A glutamate in a loop near the target's N-terminus lay at the heart of this site, exposing both its charge and its backbone beside a tyrosine and several aliphatic residues. The target was a RelE/ParE family toxin from a type II toxin-antitoxin system of Mammaliicoccus sciuri, and the binder was a nanobody.

Target sequence: MRVYIEIVNKDLEKIRKSNSSTRNSVFGHISYLEGAGTEVRRPKADKVEKDIWELRPKKYRILYTYINNEAYLLVVFKKSGNKIPTKELELARKRLETLK

Starting nanobody: QVQLVESGGGVVQAGGSLRLSCAASGSNSRFFRMAWYRQAPGNVRRLVAAIRAIGGSTNYEDSVRGRFTISRDNAENTVSLQMNSLKPEDTAIYYCNVYERRSVSSSPSDSWGQGTQVTVSS

In silico complex, binder last:
């Protein structure tokens, strides 16, 4: 499945400069999404709400959506607890609307 | 590399119609945005109409709203502009434009056609 990264490209470029464990986990999860498409499973990915999914790498979370059998990365943020902060979900919803 | 081929330009009487077509080749990409621009002599290139891949939302310059219709064929990677009720003021070179976003497997692209002349005689 094609994975569009434009919205979060600056965040991903910052992560490329992080330690190898974190970098490999983040980009490994993006590659997992590319290979699995809609067949993603816990613990690597999960559905958050209608039209918003998450990838669960080390230290980070990646919010994304599926549109027309393609994936669009919407938000990348550092994990700070067990719940997704409301501001990150609101940003993902806003960015999802910019794709329309 | 995306290559764009415009067609359908020509000379037409005021009140007439033309249909422009633009075929994108050299990529299997689903373009985020496809558009038509025009440039009249002595003026800057300006947006005429745009269409998005997702949801098919359209945007038109005010002077063409209700007269021009942009459409796309996703299967053929083709964008078209139906131009009705043409006026001498619509005389310009019309350019096709396609934009694709950055993906894991591809760089973004912002590509332009060579242009096709539309001349509306009074």
């Amino acid at each position: 499945m094609r994975v569009y990264i434009e919205i979060v490209n600056k965040d991903l470029e910052k992560i490329r400069k992080s330690n190898s464990s974190t970098r490999n986990s983040v980009f490994g999860h993006i590659s997992y999404l590319e290979g699995a498409g809609t067949e993603v499973r816990r613990p690597k990915a999960d559905k958050v709400e209608k039209d918003i999914w998450e990838l669960r790498p080390k230290k980070y979370r990646i919010l994304y959506t599926y549109i027309n059998n393609e994936a669009y990365l919407l938000v990348v943020f550092k994990k700070s607890g067990n719940k997704i902060p409301t501001k990150e979900l609101e940003l993902a919803r806003k960015r999802l609307e910019t794709l329309k | 590399q995306v290559q764009l081929v415009e067609s359908g330009g020509g000379v037409v009487q005021a009140g007439g119609s033309l249909r422009l077509s633009c075929a994108a080749s050299g990529s299997n990409s689903r373009f985020f945005r496809m558009a038509w621009y025009r440039q009249a002599p002595g003026n800057v290139r300006r947006l005429v109409a745009a269409i998005r891949a997702i949801g098919g939302s359209t945007n038109y310059e005010d002077s063409v709203r209700g007269r021009f219709t942009i459409s796309r064929d996703n299967a053929e990677n083709t964008v078209s502009l139906q131009m009705n009720s043409l006026k001498p003021e619509d005389t310009a070179i019309y350019y096709c434009n396609v934009y694709e976003r950055r993906s894991v497997s591809s760089s973004p692209s912002d590509s332009w056609g060579q242009g096709t002349q539309v001349t509306v005689s009074s």

All structures and binding outcomes here were computational predictions, and none was measured. Numbering runs sequentially along each chain, not by an antibody scheme. Every change was made in the nanobody and compared with the reference, the best design so far.

Initially, the nanobody's CDR3 ran along target residues R2 to E6, CDR1 met target R2 and E70, and CDR2 set I54 against target I67, Y72, L99 and K100.

## Step 1: N28E, F32H, S57G

In CDR1, N28 grazed target R2 and F32 grazed target L99, while S57 in CDR2 had no stable partner. The variant was a far poorer predicted binder, with no reliable pose. Such light contacts did little to explain the loss.

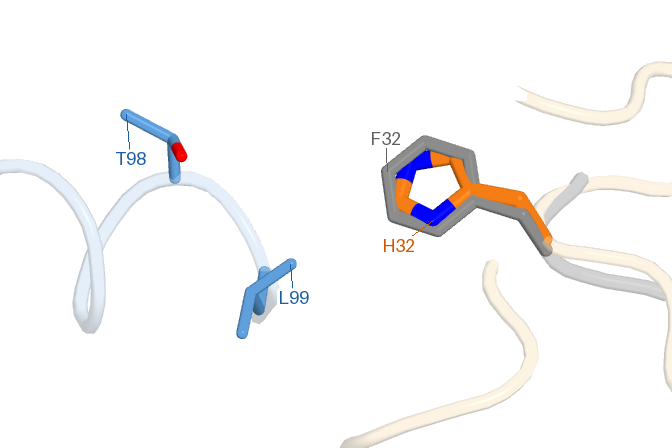
F32H is overlaid on the reference pose near target T98 and L99, with the old side chain gray, the new one orange and target residues blue. The close-ups each come from a single predicted structure, whose polar contacts are dashed; the description keeps to bonds found in a majority of the models.

## Step 2: R102W, V104W

Both CDR3 residues made backbone hydrogen bonds, R102 with target I5 and E6, and V104 with target V3. R102 also formed a salt bridge with that E6. The tryptophans were predicted to impair binding severely, and the model could not place the nanobody confidently. Their bulk may have prevented close backbone pairing.

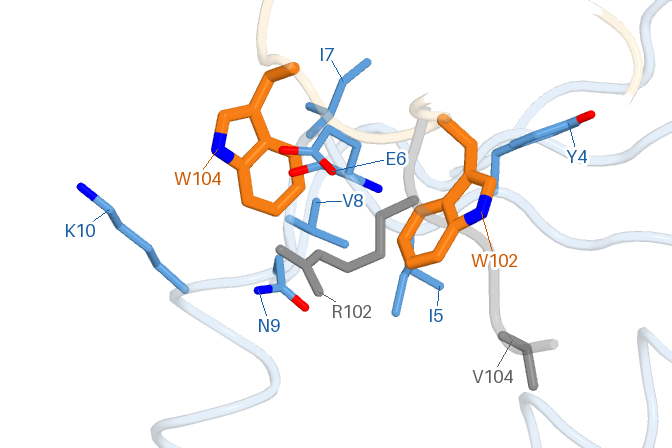
R102W and V104W are overlaid on the reference pose along target Y4 to K10.

## Step 3: S29G, R30F, S103T

S29 in CDR1 hydrogen-bonded to target R2, and R30 lay against target E70. S103 in CDR3 rested on target R2 and Y4. This combination scored far below the reference and gave no dependable pose. Removing a hydroxyl and a complementary charge from CDR1 may have contributed.

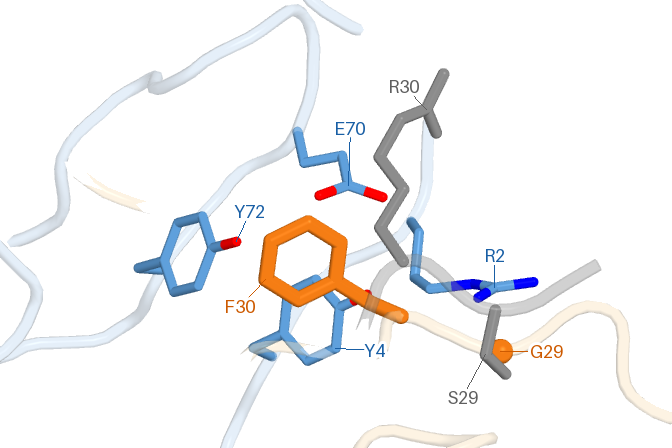
S29G and R30F are overlaid on the reference pose near target R2, Y4 and E70.

## Step 4: E100P

E100 in CDR3 only brushed target Y4. Proline here was computed to be strongly unfavorable, leaving the pose uncertain. With little contact to lose, the likelier cause was proline's restriction of the backbone leading into the binding segment.

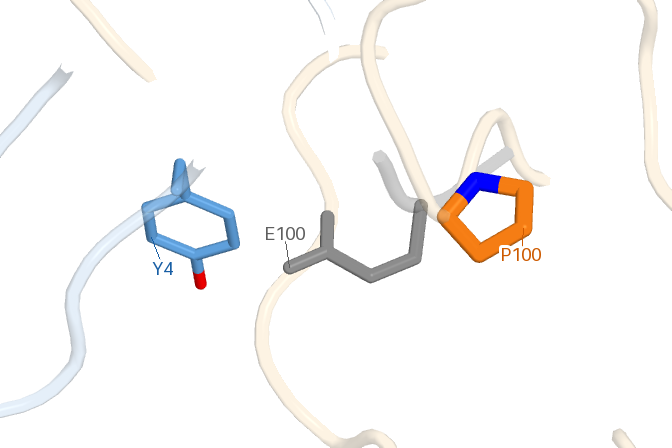
E100P is overlaid on the reference pose beside target Y4.

## Step 5: R30S, F32N, E100R

R30 contacted target E70, while F32 and E100 lightly touched target L99 and Y4, respectively. By the model, the variant was much less likely to bind. No credible pose emerged to distinguish the effects of the lost charge, the lost ring and the charge reversal.

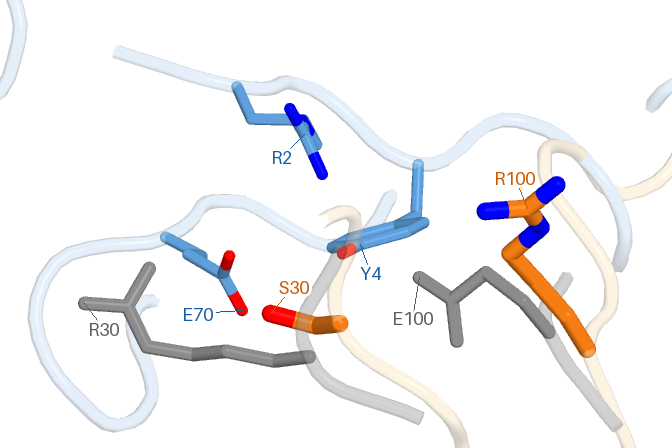
R30S and E100R are overlaid on the reference pose near target R2, Y4 and E70.

## Step 6: R30Y, E100Y, V104I

R30 met target E70, E100 skimmed target Y4, and V104 packed against target V3 and E34. These changes were predicted to impair binding, and the pose was unreliable. Isoleucine may have crowded position 104, though either tyrosine could have been responsible.

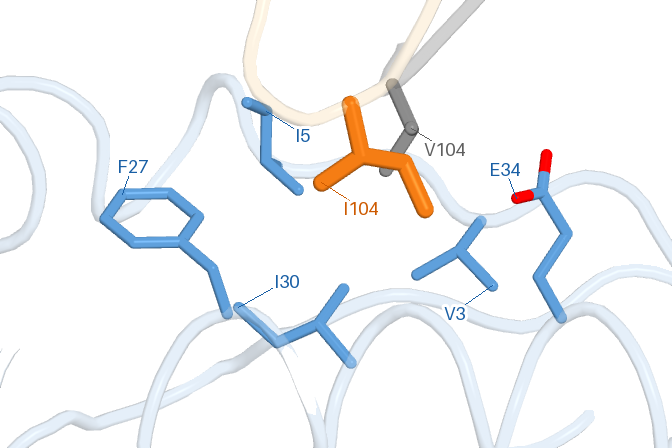
V104I is shown among target V3, I5, I30 and E34.

## Step 7: Y99H, E100D

In CDR3, Y99 made slight contact with target E6, as E100 did with target Y4. The pair scored below the reference, without a trustworthy pose. Both side chains became shorter and perhaps no longer reached the target.

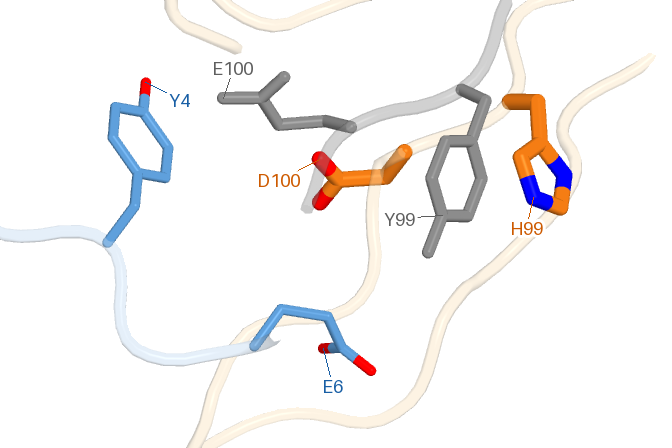
Y99H and E100D are overlaid on the reference pose near target Y4 and E6.

## Step 8: V104P

V104 paired its backbone with that of target V3. Proline made a far poorer predicted binder, for which no pose was convincing. It lacks an amide hydrogen and fits badly within paired strands, so it probably broke that pairing.

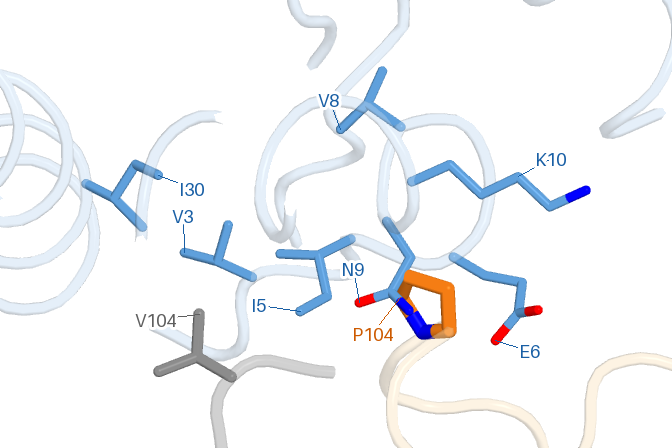
V104P is overlaid on the reference pose near target V3, I5 and I30.

## Step 9: S103T

S103 lay against target R2 and Y4. Threonine was predicted to improve binding and became part of the reference. T103 kept the Y4 contact, V104 shifted its packing from target V3 to I30, and S105 gained a hydrogen bond to target E34, although R102 lost its backbone bonds to target E6. Threonine's preference for extended backbones may have settled this segment. The result also pointed to the CDR1 changes as the trouble in step 3.

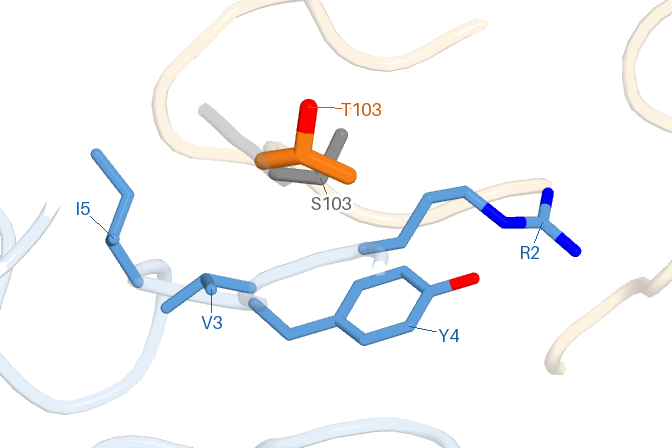
S103T is shown beside target R2 to I5.

## Step 10: R52M, E100M, S105R

R52 in CDR2 hydrogen-bonded to the backbone of target T98. E100 now bonded to target Y4, and S105 to target E34. The variant scored about level with the reference and was not kept. R105 formed a salt bridge with target E34, but both methionines gave up hydrogen bonds, so gains and losses may have canceled.

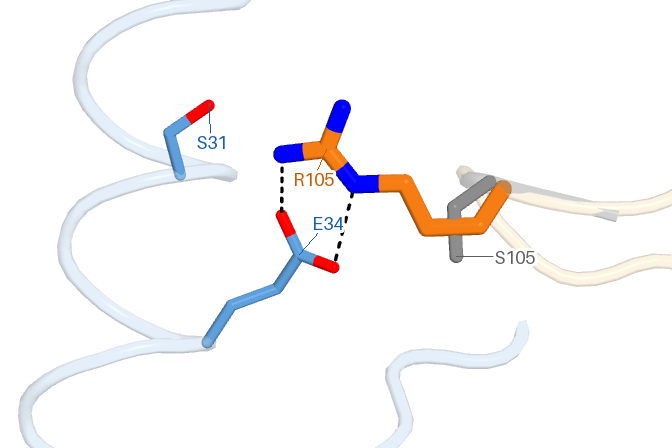
S105R is shown near target S31 and E34.

## Step 11: R102M

R102 packed on target I5, E6 and N9 and made a salt bridge with E6. Methionine was computed to be unfavorable. It preserved the packing and added a backbone hydrogen bond to target E6, but the salt bridge disappeared, as did the bond from S105 to target E34. In this setting, those losses apparently outweighed the gain.

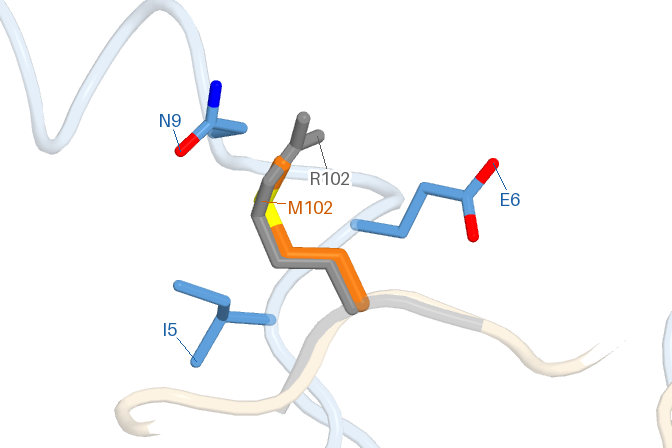
R102M is shown against target I5, E6 and N9.

## Step 12: R30H, R101M, R102M

R30 now only skimmed the target around E70, R101 rested on target Y4, and R102 held its salt bridge with target E6. Together the changes gave a better predicted binder, and all were carried forward.

M101 reached target Y4, E6, I7, Y72 and L99, a largely hydrophobic patch that plausibly suited an uncharged, flexible chain. M102 paired its backbone with target I5 and E6, while H30 remained peripheral. Elsewhere, F32 settled on target L99, and R52 and S57 engaged target K100. Since R102M alone had scored lower, the benefit probably required an accompanying change, with R101M the likelier but unproven source.

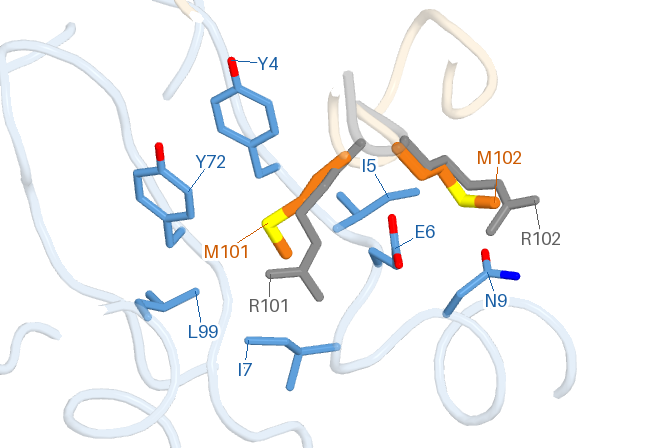
R101M and R102M are shown with target Y4 to I7, N9, Y72 and L99.

## Step 13: I54L, M102T

I54 in CDR2 nestled among target I67, Y72, L99 and K100, and M102 lay along target I5, E6 and N9. The model made this variant much less likely to bind and found no reliable pose. Either leucine's different branching or threonine's shorter reach could have spoiled the fit.

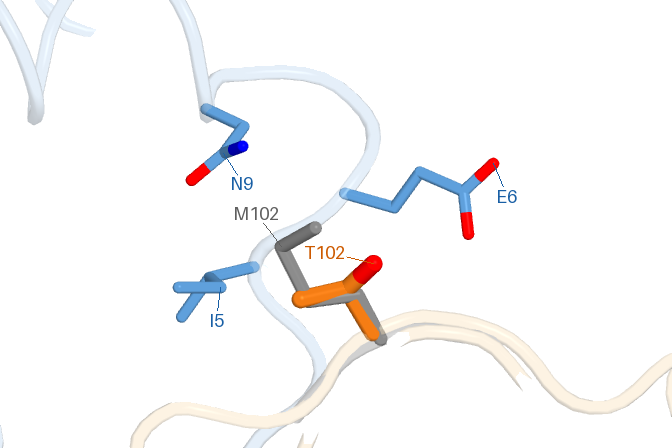
M102T is overlaid on the reference pose near target I5, E6 and N9.

## Step 14: F32N, Y99R

F32 packed against target L99, and the nanobody's Y99 now hydrogen-bonded to target E6. Replacing both was predicted to impair binding. The pose shifted, with N32 bonding to target E6 and R99 finding no lasting partner. I54 gained target I7 but left I67 and Y72, suggesting that the aromatic rings had helped hold CDR2 in place.

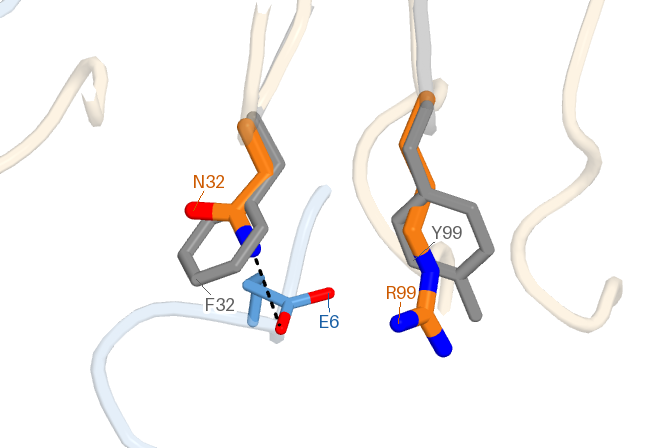
F32N and Y99R are shown near target E6, with the old binder overlaid on the new pose.

## Step 15: S105R, P108A

In CDR3, S105 now only grazed target E34, and P108 grazed target E6. The variant scored above the reference and replaced it. R105 packed against target E34 and formed a salt bridge, while A108 stayed marginal. Unlike in step 10, R52 and E100 were retained. The charge pair was the likelier explanation, though removing proline may also have helped.

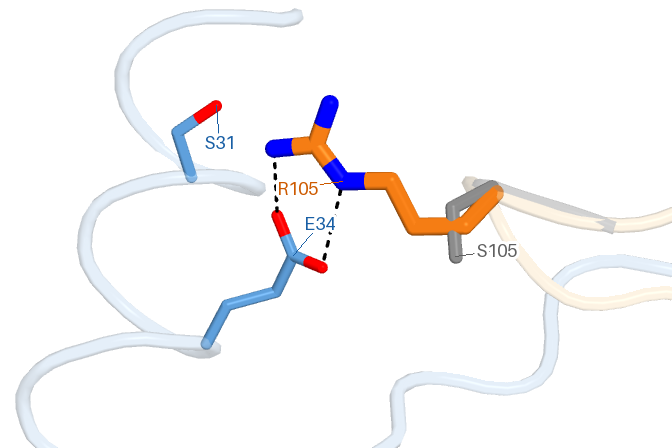
S105R is shown beside target S31 and E34.

## Step 16: D110E

D110 in CDR3 had no persistent target contact. Predicted binding was essentially unchanged, and the reference stood. Glutamate kept the same charge and likewise found no partner.

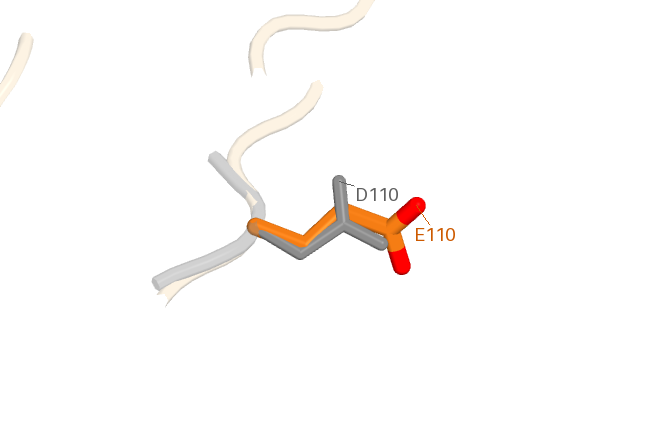
D110E is shown with no target residue close enough to draw.

## Step 17: A53N

A53 in CDR2 made no regular contact with the target. Asparagine was computed to be roughly neutral and was not adopted. It brushed target N68 and Y72, probably too lightly to matter.

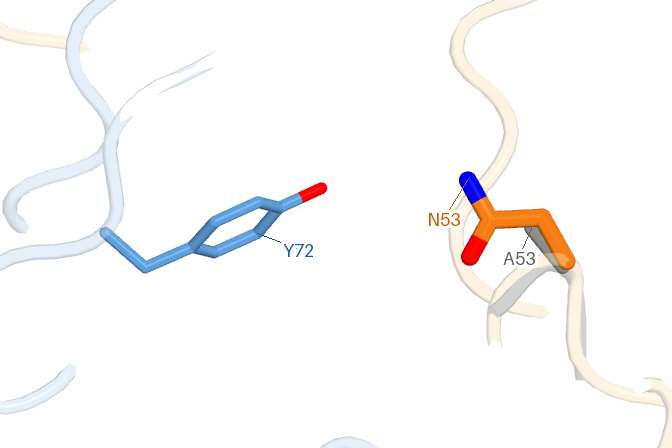
A53N is shown near target Y72.

## Step 18: M101Y

M101 packed against target Y4, E6, I7 and L99. Tyrosine gave a poorer predicted binder. It touched the same residues, so the contacts did not explain the decline, though a rigid ring may have fitted less comfortably.

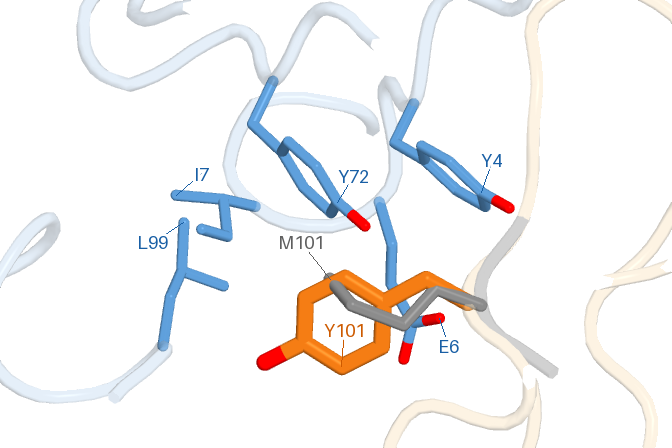
M101Y is shown among target Y4, E6, I7, Y72 and L99.

## Step 19: M102I

M102 spanned target I5, E6 and N9 and paired with the target backbone. Isoleucine scored below the reference. The backbone bonds survived, but I102 missed target N9 and M101 lost target I7. A shorter, branched side chain apparently covered this surface less well.

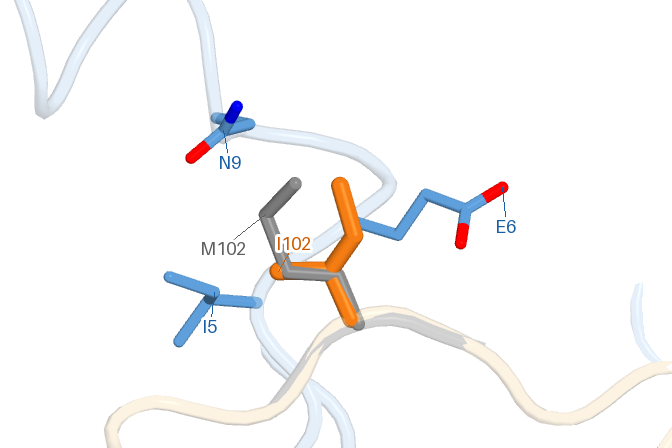
M102I is shown beside target I5, E6 and N9.

## What the predictions favored

The best design came from step 15 and carried R30H, R101M, R102M, S103T, S105R and P108A. It was a far better predicted binder than the start, with a moderately confident interface.

Final nanobody: QVQLVESGGGVVQAGGSLRLSCAASGSNSHFFRMAWYRQAPGNVRRLVAAIRAIGGSTNYEDSVRGRFTISRDNAENTVSLQMNSLKPEDTAIYYCNVYEMMTVRSSASDSWGQGTQVTVSS

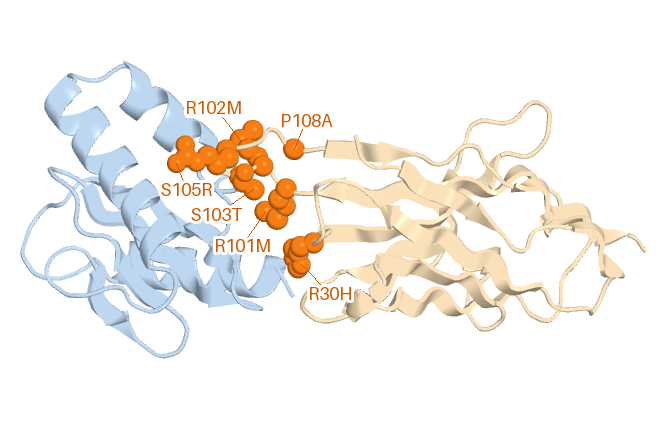
The final complex is shown with the target pale blue, the binder pale orange and the changed side chains as orange spheres.

The predictions favored a CDR3 that paired its backbone with target V3, I5 and E6. Along that stretch they preferred flexible methionine at 101 against target Y4, I7 and L99, and a long, unbranched chain at 102 reaching target N9, with methionine helping only in combination. Threonine suited 103 beside target Y4, compact valine sat at 104 against target I30, and arginine at 105 complemented target E34.

Around this core, the best model kept F32 and I54 on the hydrophobic surface near target L99, R52 and S57 bonded to the backbone of target T98 and K100, and Y99 bonded to target E6. The predictions disfavored proline at 100 or 104, tyrosine at 101, isoleucine at 102, and tryptophans placed together at 102 and 104.